Substitutions in a nanobody against an SprT-like protein

The target is an SprT-like domain-containing protein from Terriglobia.

Target sequence: MPDLRGAAVRVESAAGLRDRRGPVHAGAFLRERRIALDCTRAEFPRILVHEVAHFAWLRLGNAARRSYENVVSAELRRGTRGELGWSAEWRKIALAEGDEVRRTRRWREYCCESFCDTAAWMYSGLRQHEEFTLGTRGRRARREWFERNVGERALSI

Starting nanobody, numbered sequentially along the chain: QVQLVETGGGLVQPGGSLRLSCTASGFTFSSYTMHWVRQAPGKGLEWLSGIFKDGILTFYADSVKGRFTISRDNAKNTLYLQMNSLQPDDTAVYFCAKGKNQGLGLDFDYWGQGTQVTVSS

Here is the predicted structure of the unmutated complex.
């Protein structure tokens, strides 16, 4: 996990956490600077990093966000299947023709969740997980992007 | 030699506030997650709160969220717990605890002698 910079974020346990799709493991409440977790000890590092990454995504400049979008755009053009978490995977499946080119809300939400799931894969310490379905080429490209754009410096959140 | 020394305990009325401090030595304080735990009379240890090495991520048990605030000053090797809206059930010995590893885990391996907090009318 890179060092973090910014105002404090409270991480709190919750029970019965839900959204419009049903039960969820976590939520990020960005304006409140709060993360609610409803997950097992085994999932805690992955879910925590995913939620922290929502704060980081908002703090990225437009150029950095666009460059990440280019990484996942190239994956789509190659027909790359799989993701590094269910949050990104179901949004990728839900993309419609034209979403990428128009940078629709669906596209922007997919890119954000892809970033967050990738951060969890990069920084949680987990080597394997059933939701890590992206192939080696995709993983390498995303790792290179994170090393270039996040690296060893403090990550703003 | 890891050393953790808690101060700031005392007697307070229900609804009152206290600020606990913990001074650390014998390890690189800024590299570890730090915790507050407590032990009420006749009870086991209860984990209350944790804070990551940079002070950004803070963690709270349900029993104290919204009432307690953890913070740290890495320049002073000091951990803090601000306790508000104290109730008789908060009566306990409060311990500062050092995180076991430099990773994301919330396990701990050393703790101090503790400071007594008593909430009574």
């Amino acid at each position: 996990m890179p060092d973090l910079r910014g105002a404090a974020v409270r991480v709190e346990s919750a029970a019965g956490l839900r959204d419009r799709r049903g039960p969820v493991h976590a939520g990020a409440f960005l304006r409140e600077r709060r993360i609610a977790l409803d997950c097992t000890r085994a999932e805690f590092p992955r879910i925590l990093v995913h939620e922290v990454a929502h704060f980081a995504w908002l703090r990225l400049g437009n150029a950095a966000r666009r460059s990440y979008e280019n990484v996942v755009s190239a994956e789509l053009r190659r027909g790359t299947r799989g993701e590094l978490g269910w949050s990104a995977e179901w949004r990728k499946i839900a993309l419609a023709e034209g979403d990428e080119v128009r940078r629709t809300r669906r596209w922007r939400e997919y890119c954000c969740e892809s970033f967050c799931d990738t951060a969890a894969w990069m920084y949680s310490g987990l080597r394997q997980h059933e939701e890590f379905t992206l192939g080696t080429r995709g993983r390498r490209a995303r790792r290179e992007w994170f090393e270039r754009n996040v690296g060893e410096r403090a990550l703003s959140i | 030699q890891v050393q953790l020394v808690e101060t700031g305990g005392g007697l307070v009325q229900p609804g009152g506030s206290l600020r606990l401090s913990c001074t650390a030595s014998g390890f690189t304080f800024s590299s570890y997650t730090m915790h507050w735990v407590r032990q009420a009379p006749g009870k086991g240890l209860e984990w209350l709160s944790g804070i990551f090495k940079d002070g950004i991520l803070t963690f709270y048990a349900d029993s104290v969220k919204g009432r307690f605030t953890i913070s740290r000053d890495n320049a002073k090797n000091t951990l803090y717990l601000q306790m508000n809206s104290l109730q008789p059930d908060d009566t306990a010995v409060y311990f500062c605890a050092k995180g076991k590893n430099q990773g994301l885990g919330l396990d701990f391996d050393y703790w101090g002698q503790g400071t007594q907090v008593t909430v009574s009318s």

None of these binders has been made or tested, so every structure and outcome is a prediction.

Q: What happens with glycine in place of Ile56, tyrosine in place of Leu57 and proline in place of Thr58, all in the binder's CDR2 loop?

A: The candidate scores far below the starting design. Originally, Ile56 and Leu57 rest against target Leu4, while Thr58 makes backbone hydrogen bonds with target strand residues Val9 and Val11. The candidate has no reliable placement. Proline lacks the amide hydrogen used in strand pairing, though any of the substitutions could be responsible.

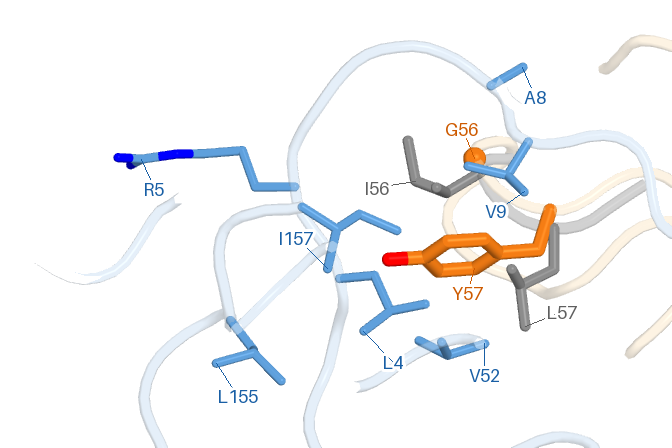
Tyrosine in place of Leu57 and glycine in place of Ile56 are overlaid on the earlier pose near target Leu4 and Val9, with old side chains gray, new ones orange and target residues blue. Throughout, dashed lines are the polar contacts of just the one model drawn; only those that persist from model to model count as bonds in the text.

Q: What about tyrosine in place of Lys53, also in CDR2?

A: This too scores far below the starting design. Lys53 forms a salt bridge with Asp3 in a target loop, and losing that attraction may be why no convincing complex emerges.

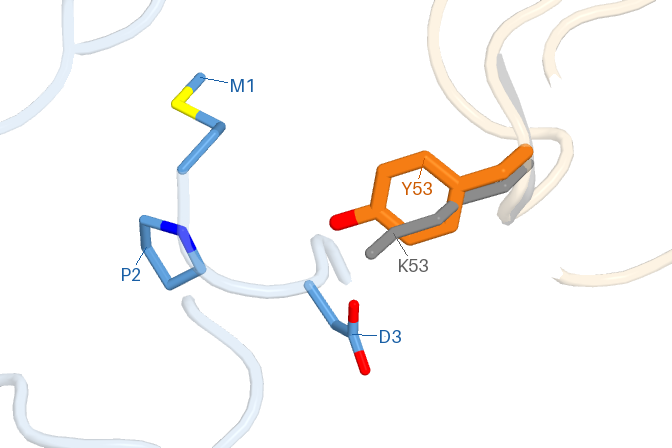
Tyrosine in place of Lys53 is overlaid on the earlier pose beside target Asp3.

Q: How does asparagine in place of neighbouring Asp54 fare?

A: It scores above the starting design and becomes the running best. Asp54 hydrogen-bonds to the backbone of target Leu4 but sits near another negative charge, target Asp3. Neutral asparagine keeps the bond and probably relieves the repulsion. Binder Tyr60 also gains a backbone hydrogen bond with target Ser13.

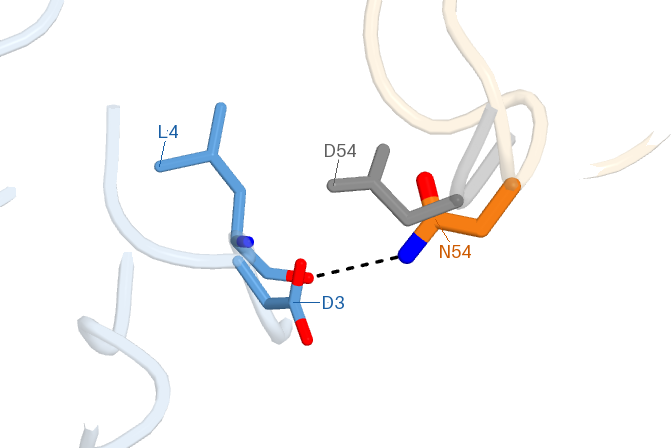
Asparagine in place of Asp54 appears with target Asp3 and Leu4.

Q: With Asn54 kept, what comes of tyrosine in place of Lys53 plus lysine in place of Gln102 in CDR3?

A: The pair scores above the running best, and both are carried forward. In the Asn54 design, neither old residue holds a steady target contact. Now Tyr53 hydrogen-bonds to target Asp3 and Lys102 forms a salt bridge with it. Tyrosine's earlier setback suggests that its value depends on Asn54, Lys102 or both.

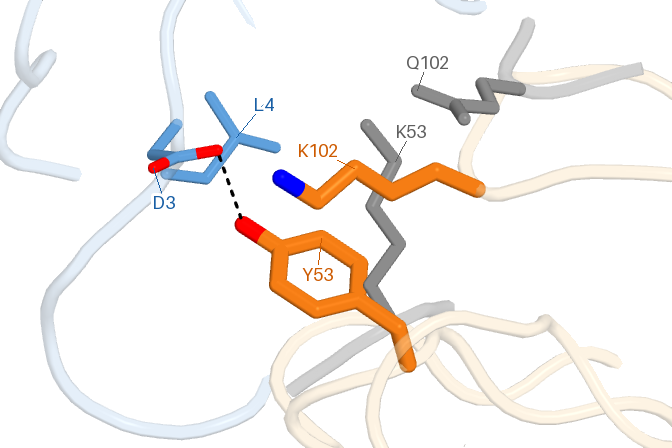
Tyrosine in place of Lys53 and lysine in place of Gln102 appear with target Asp3 and Leu4.

Q: What does tyrosine in place of Phe59 do in CDR2?

A: It scores far below the running best. Both rings lie against target Val11 and helix residues Phe44 and Leu48, though binder Tyr60 loses a hydrogen bond to target Ser13. The contacts hardly explain so large a drop; perhaps the added hydroxyl is costly to bury among hydrophobic neighbours.

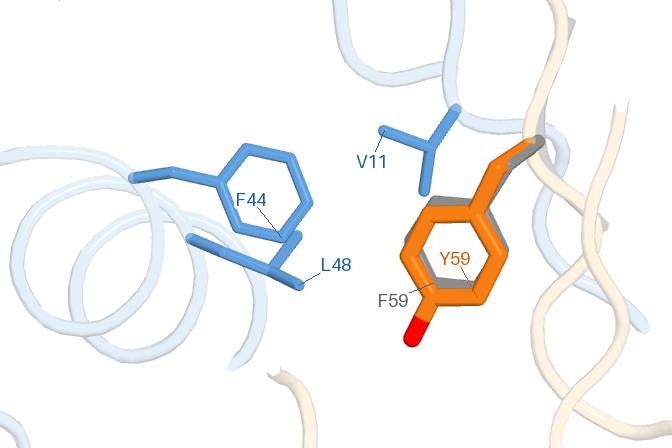
Tyrosine in place of Phe59 is shown with target Val11, Phe44 and Leu48.

Q: And glycine in place of Ile56, by itself?

A: The candidate scores far below the running best. Ile56 nestles against target loop residues Leu4, Arg5, Gly6 and Ile157, and its backbone pairs with target Val9. With glycine, the binder's position becomes uncertain, plausibly because the packing disappears and the backbone grows more flexible.

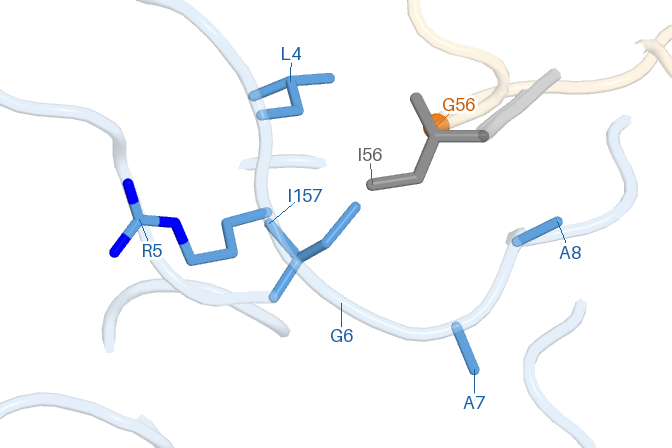
Glycine in place of Ile56 is shown with target Leu4, Arg5, Gly6 and Ile157.

Q: What follows from aspartate in place of Asn54, glutamate in place of Gly55 and tyrosine in place of Leu57?

A: Together they score far below the running best, with no dependable pose. Previously, Asn54 bonds to target Leu4, Gly55 grazes target Ala8, and Leu57 meets target Leu4, Val9 and Val52. Acids near target Asp3 and a bulky ring at position 57 are both suspects.

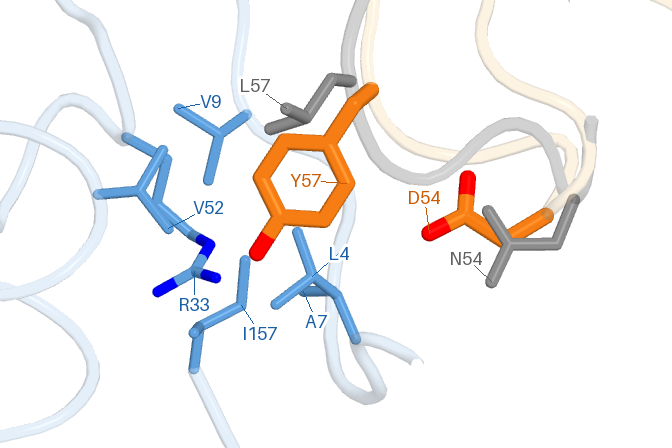
Tyrosine in place of Leu57 and aspartate in place of Asn54 are overlaid on the earlier pose near target Leu4, Val9 and Val52.

Q: How about phenylalanine in place of Tyr53, tryptophan in place of Ile56 and glutamine in place of Thr58?

A: This combination scores far below the running best and cannot be placed with confidence. Phenylalanine lacks the hydroxyl that can bond to target Asp3, and tryptophan may crowd the pairing of binder positions 56 and 58 with the target strand. Their separate effects are unknown.

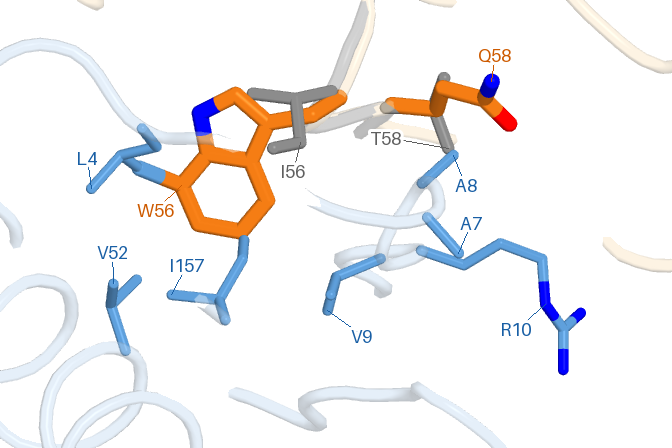
Tryptophan in place of Ile56 and glutamine in place of Thr58 appear with target Leu4, Val9 and Ile157.

Q: What if CDR2 has phenylalanine in place of Leu57 and leucine in place of Phe59?

A: The swap scores far below the running best. The original pair covers target Leu4, Val9, Val11, Phe44, Leu48 and Val52, whereas the candidate finds no clear docking position. Both residues remain hydrophobic, so shape probably matters here.

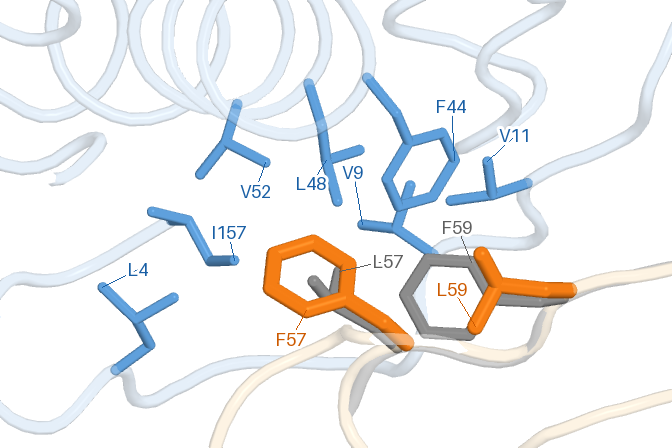
Phenylalanine in place of Leu57 and leucine in place of Phe59 appear with target Val9, Phe44 and Leu48.

Q: How does methionine in place of both Leu57 and Thr58 compare?

A: It scores below the running best. Met58 preserves the strand pairing, and Met57 still reaches target Leu4 and Val52 but loses target Val9. Binder Tyr60 also drops a hydrogen bond to target Ser13. Branched leucine may fit better than flexible methionine, though neither substitution is tried alone.

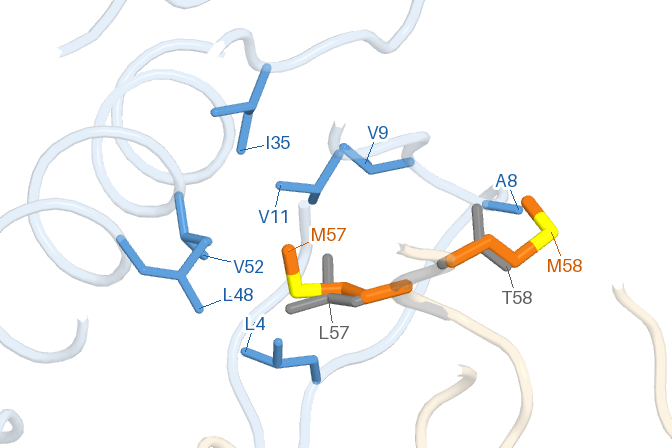
Methionines in place of Leu57 and Thr58 are drawn with target Leu4, Val9, Val11 and Val52.

Q: What is the effect of phenylalanine in place of Thr58?

A: The result scores below the running best. The backbone bonds survive, and the ring adds packing against target Ala8, Val9 and Arg10. However, binder Tyr60 loses its contact with target Glu12 and a hydrogen bond to target Ser13, which may outweigh the local gain.

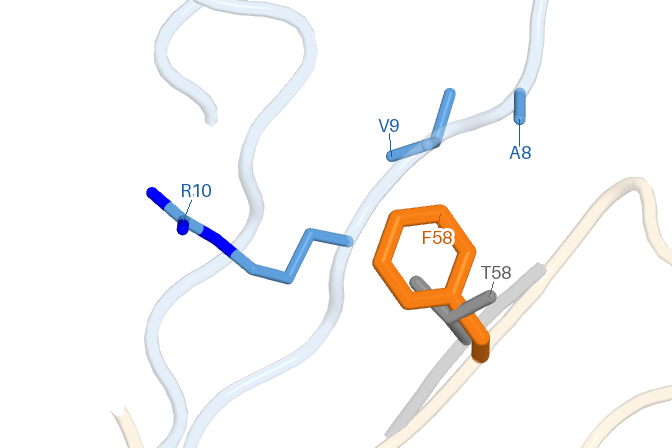
Phenylalanine in place of Thr58 is drawn with target Ala8, Val9 and Arg10.

Q: What about tryptophan in place of both Tyr53 and Gly55, with valine in place of Ile56?

A: This candidate scores far below the running best. Trp53 still bonds to target Asp3, and Trp55 only brushes target Gly6 and Ala8. The shorter Val56 keeps target Leu4 and Ile157 but loses target Arg5 and Gly6. Binder Lys102 gives up its salt bridge, and binder Tyr60 and Lys65 lose bonds to target Ser13, so the damage may be cumulative.

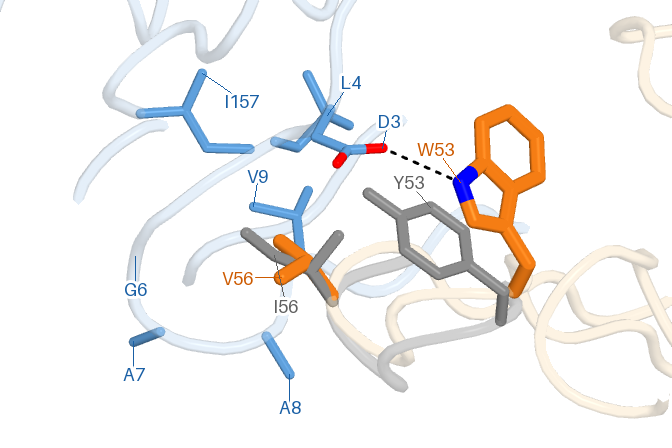
Valine in place of Ile56 and tryptophan in place of Tyr53 appear with target Asp3, Leu4 and Ile157.

Q: In CDR3, what does lysine in place of Leu104 do?

A: It scores far below the running best. Leu104 leans on Val49 in a target helix, and with lysine no trustworthy pose remains. A charged side chain probably suits this hydrophobic surface poorly.

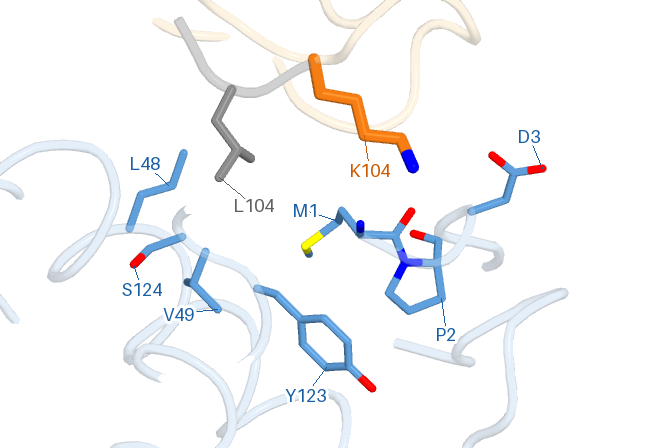
Lysine in place of Leu104 is overlaid on the earlier pose near target Met1, Leu48 and Val49.

Q: What comes of leucine in place of Thr58, with glycine in place of Asn101 and methionine in place of Phe108 in CDR3?

A: The candidate scores above the running best, and all three are carried forward. Leu58 retains the strand pairing and adds contact with target Ala8, without the Tyr60 losses seen with phenylalanine. Positions 101 and 108 have no steady target contact before or after, but might reshape CDR3, where Leu104 gains target Leu48. No single substitution can be credited.

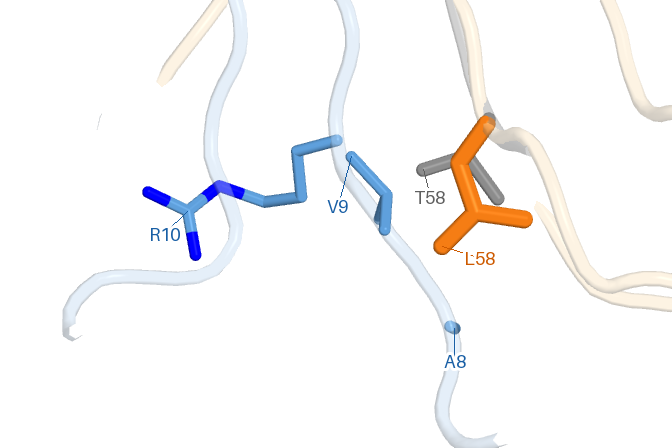
Leucine in place of Thr58 is shown with target Ala8, Val9 and Arg10.

Q: How do lysine in place of Tyr53 and phenylalanine in place of Leu104 fare?

A: They score below the new running best. Lys53 only skims target Asp3, where tyrosine makes a hydrogen bond. Phe104 touches target Met1, Pro45, Leu48 and Val49, just as leucine does. The lost bond is a plausible cause, though the ring could also contribute.

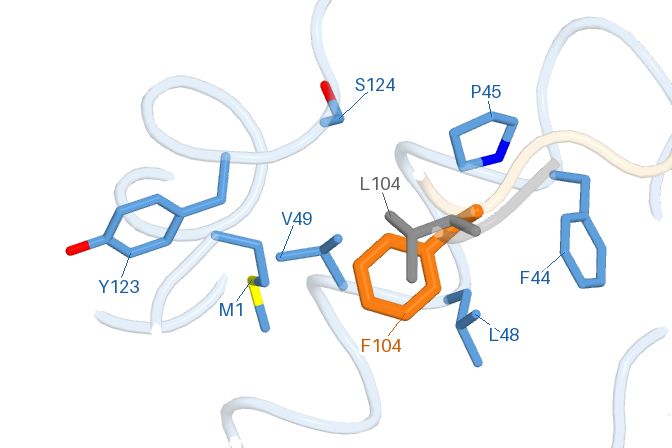
Phenylalanine in place of Leu104 appears with target Met1, Pro45, Leu48 and Val49.

Q: What happens with glycine in place of Ile56, tyrosine in place of Leu57 and phenylalanine in place of Leu104?

A: The trio scores far below the running best, with no credible placement. It alters both the CDR2 packing around target Leu4 and the CDR3 packing around target Val49. Gly56 alone causes a similar drop earlier, so it may suffice here.

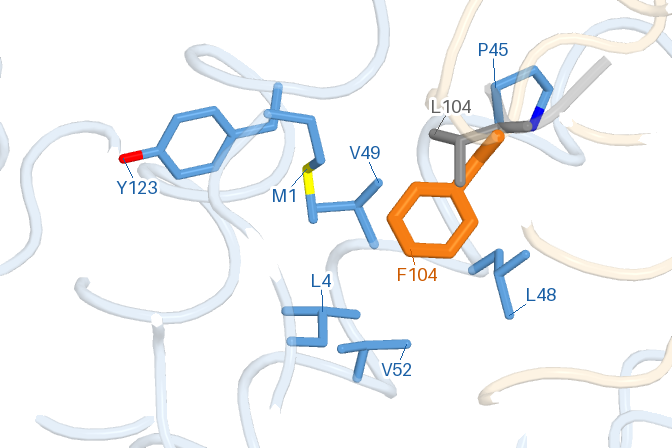
Phenylalanine in place of Leu104 is drawn with target Leu4, Leu48, Val49 and Val52.

The overall best design carries Tyr53, Asn54, Leu58, Gly101, Lys102 and Met108. It scores far above the starting design, and its interface is predicted with confidence.

Final sequence: QVQLVETGGGLVQPGGSLRLSCTASGFTFSSYTMHWVRQAPGKGLEWLSGIFYNGILLFYADSVKGRFTISRDNAKNTLYLQMNSLQPDDTAVYFCAKGKGKGLGLDMDYWGQGTQVTVSS

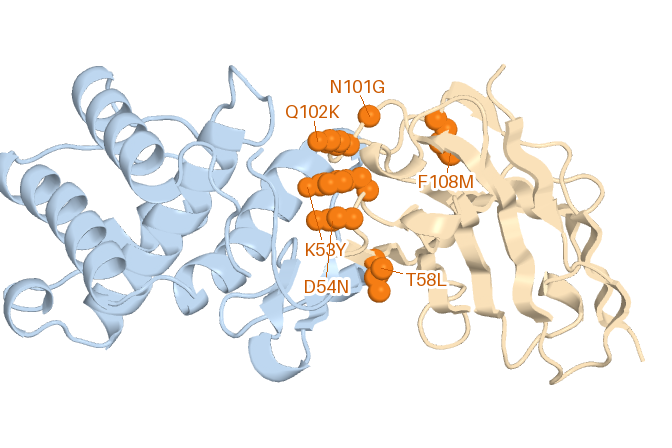
The final complex shows the target in pale blue and the binder in pale orange, with side chains that differ from the start as orange spheres.

Against this target, the predictions favor a binder whose backbone at positions 56, 58 and 60 pairs with the target strand from Val9 to Ser13. Hydrophobic side chains of particular shapes accompany that pairing: Ile56 against target Leu4 and Ile157, Leu57 against target Leu4 and Val52, and Phe59 against target Val11, Phe44 and Leu48. Binder position 58 accepts threonine or leucine, and hydrophobic Leu104 covers the target helix around Val49.

Near target Asp3, the predictions favor neutral hydrogen-bonding residues: Asn54, and Tyr53 when accompanied by Asn54 and Lys102, although the lysine's salt bridge is not among the final contacts. Binder Lys65 adds a hydrogen bond to target Ser13, and binder Asp107 a salt bridge with target Arg41.

In the binder, the predictions argue against an acid at 54, glycine at 56, phenylalanine at 58, tyrosine at 59 and lysine at 104. Aromatic residues at 57 and proline at 58 also look unfavorable, though they appear only alongside other substitutions.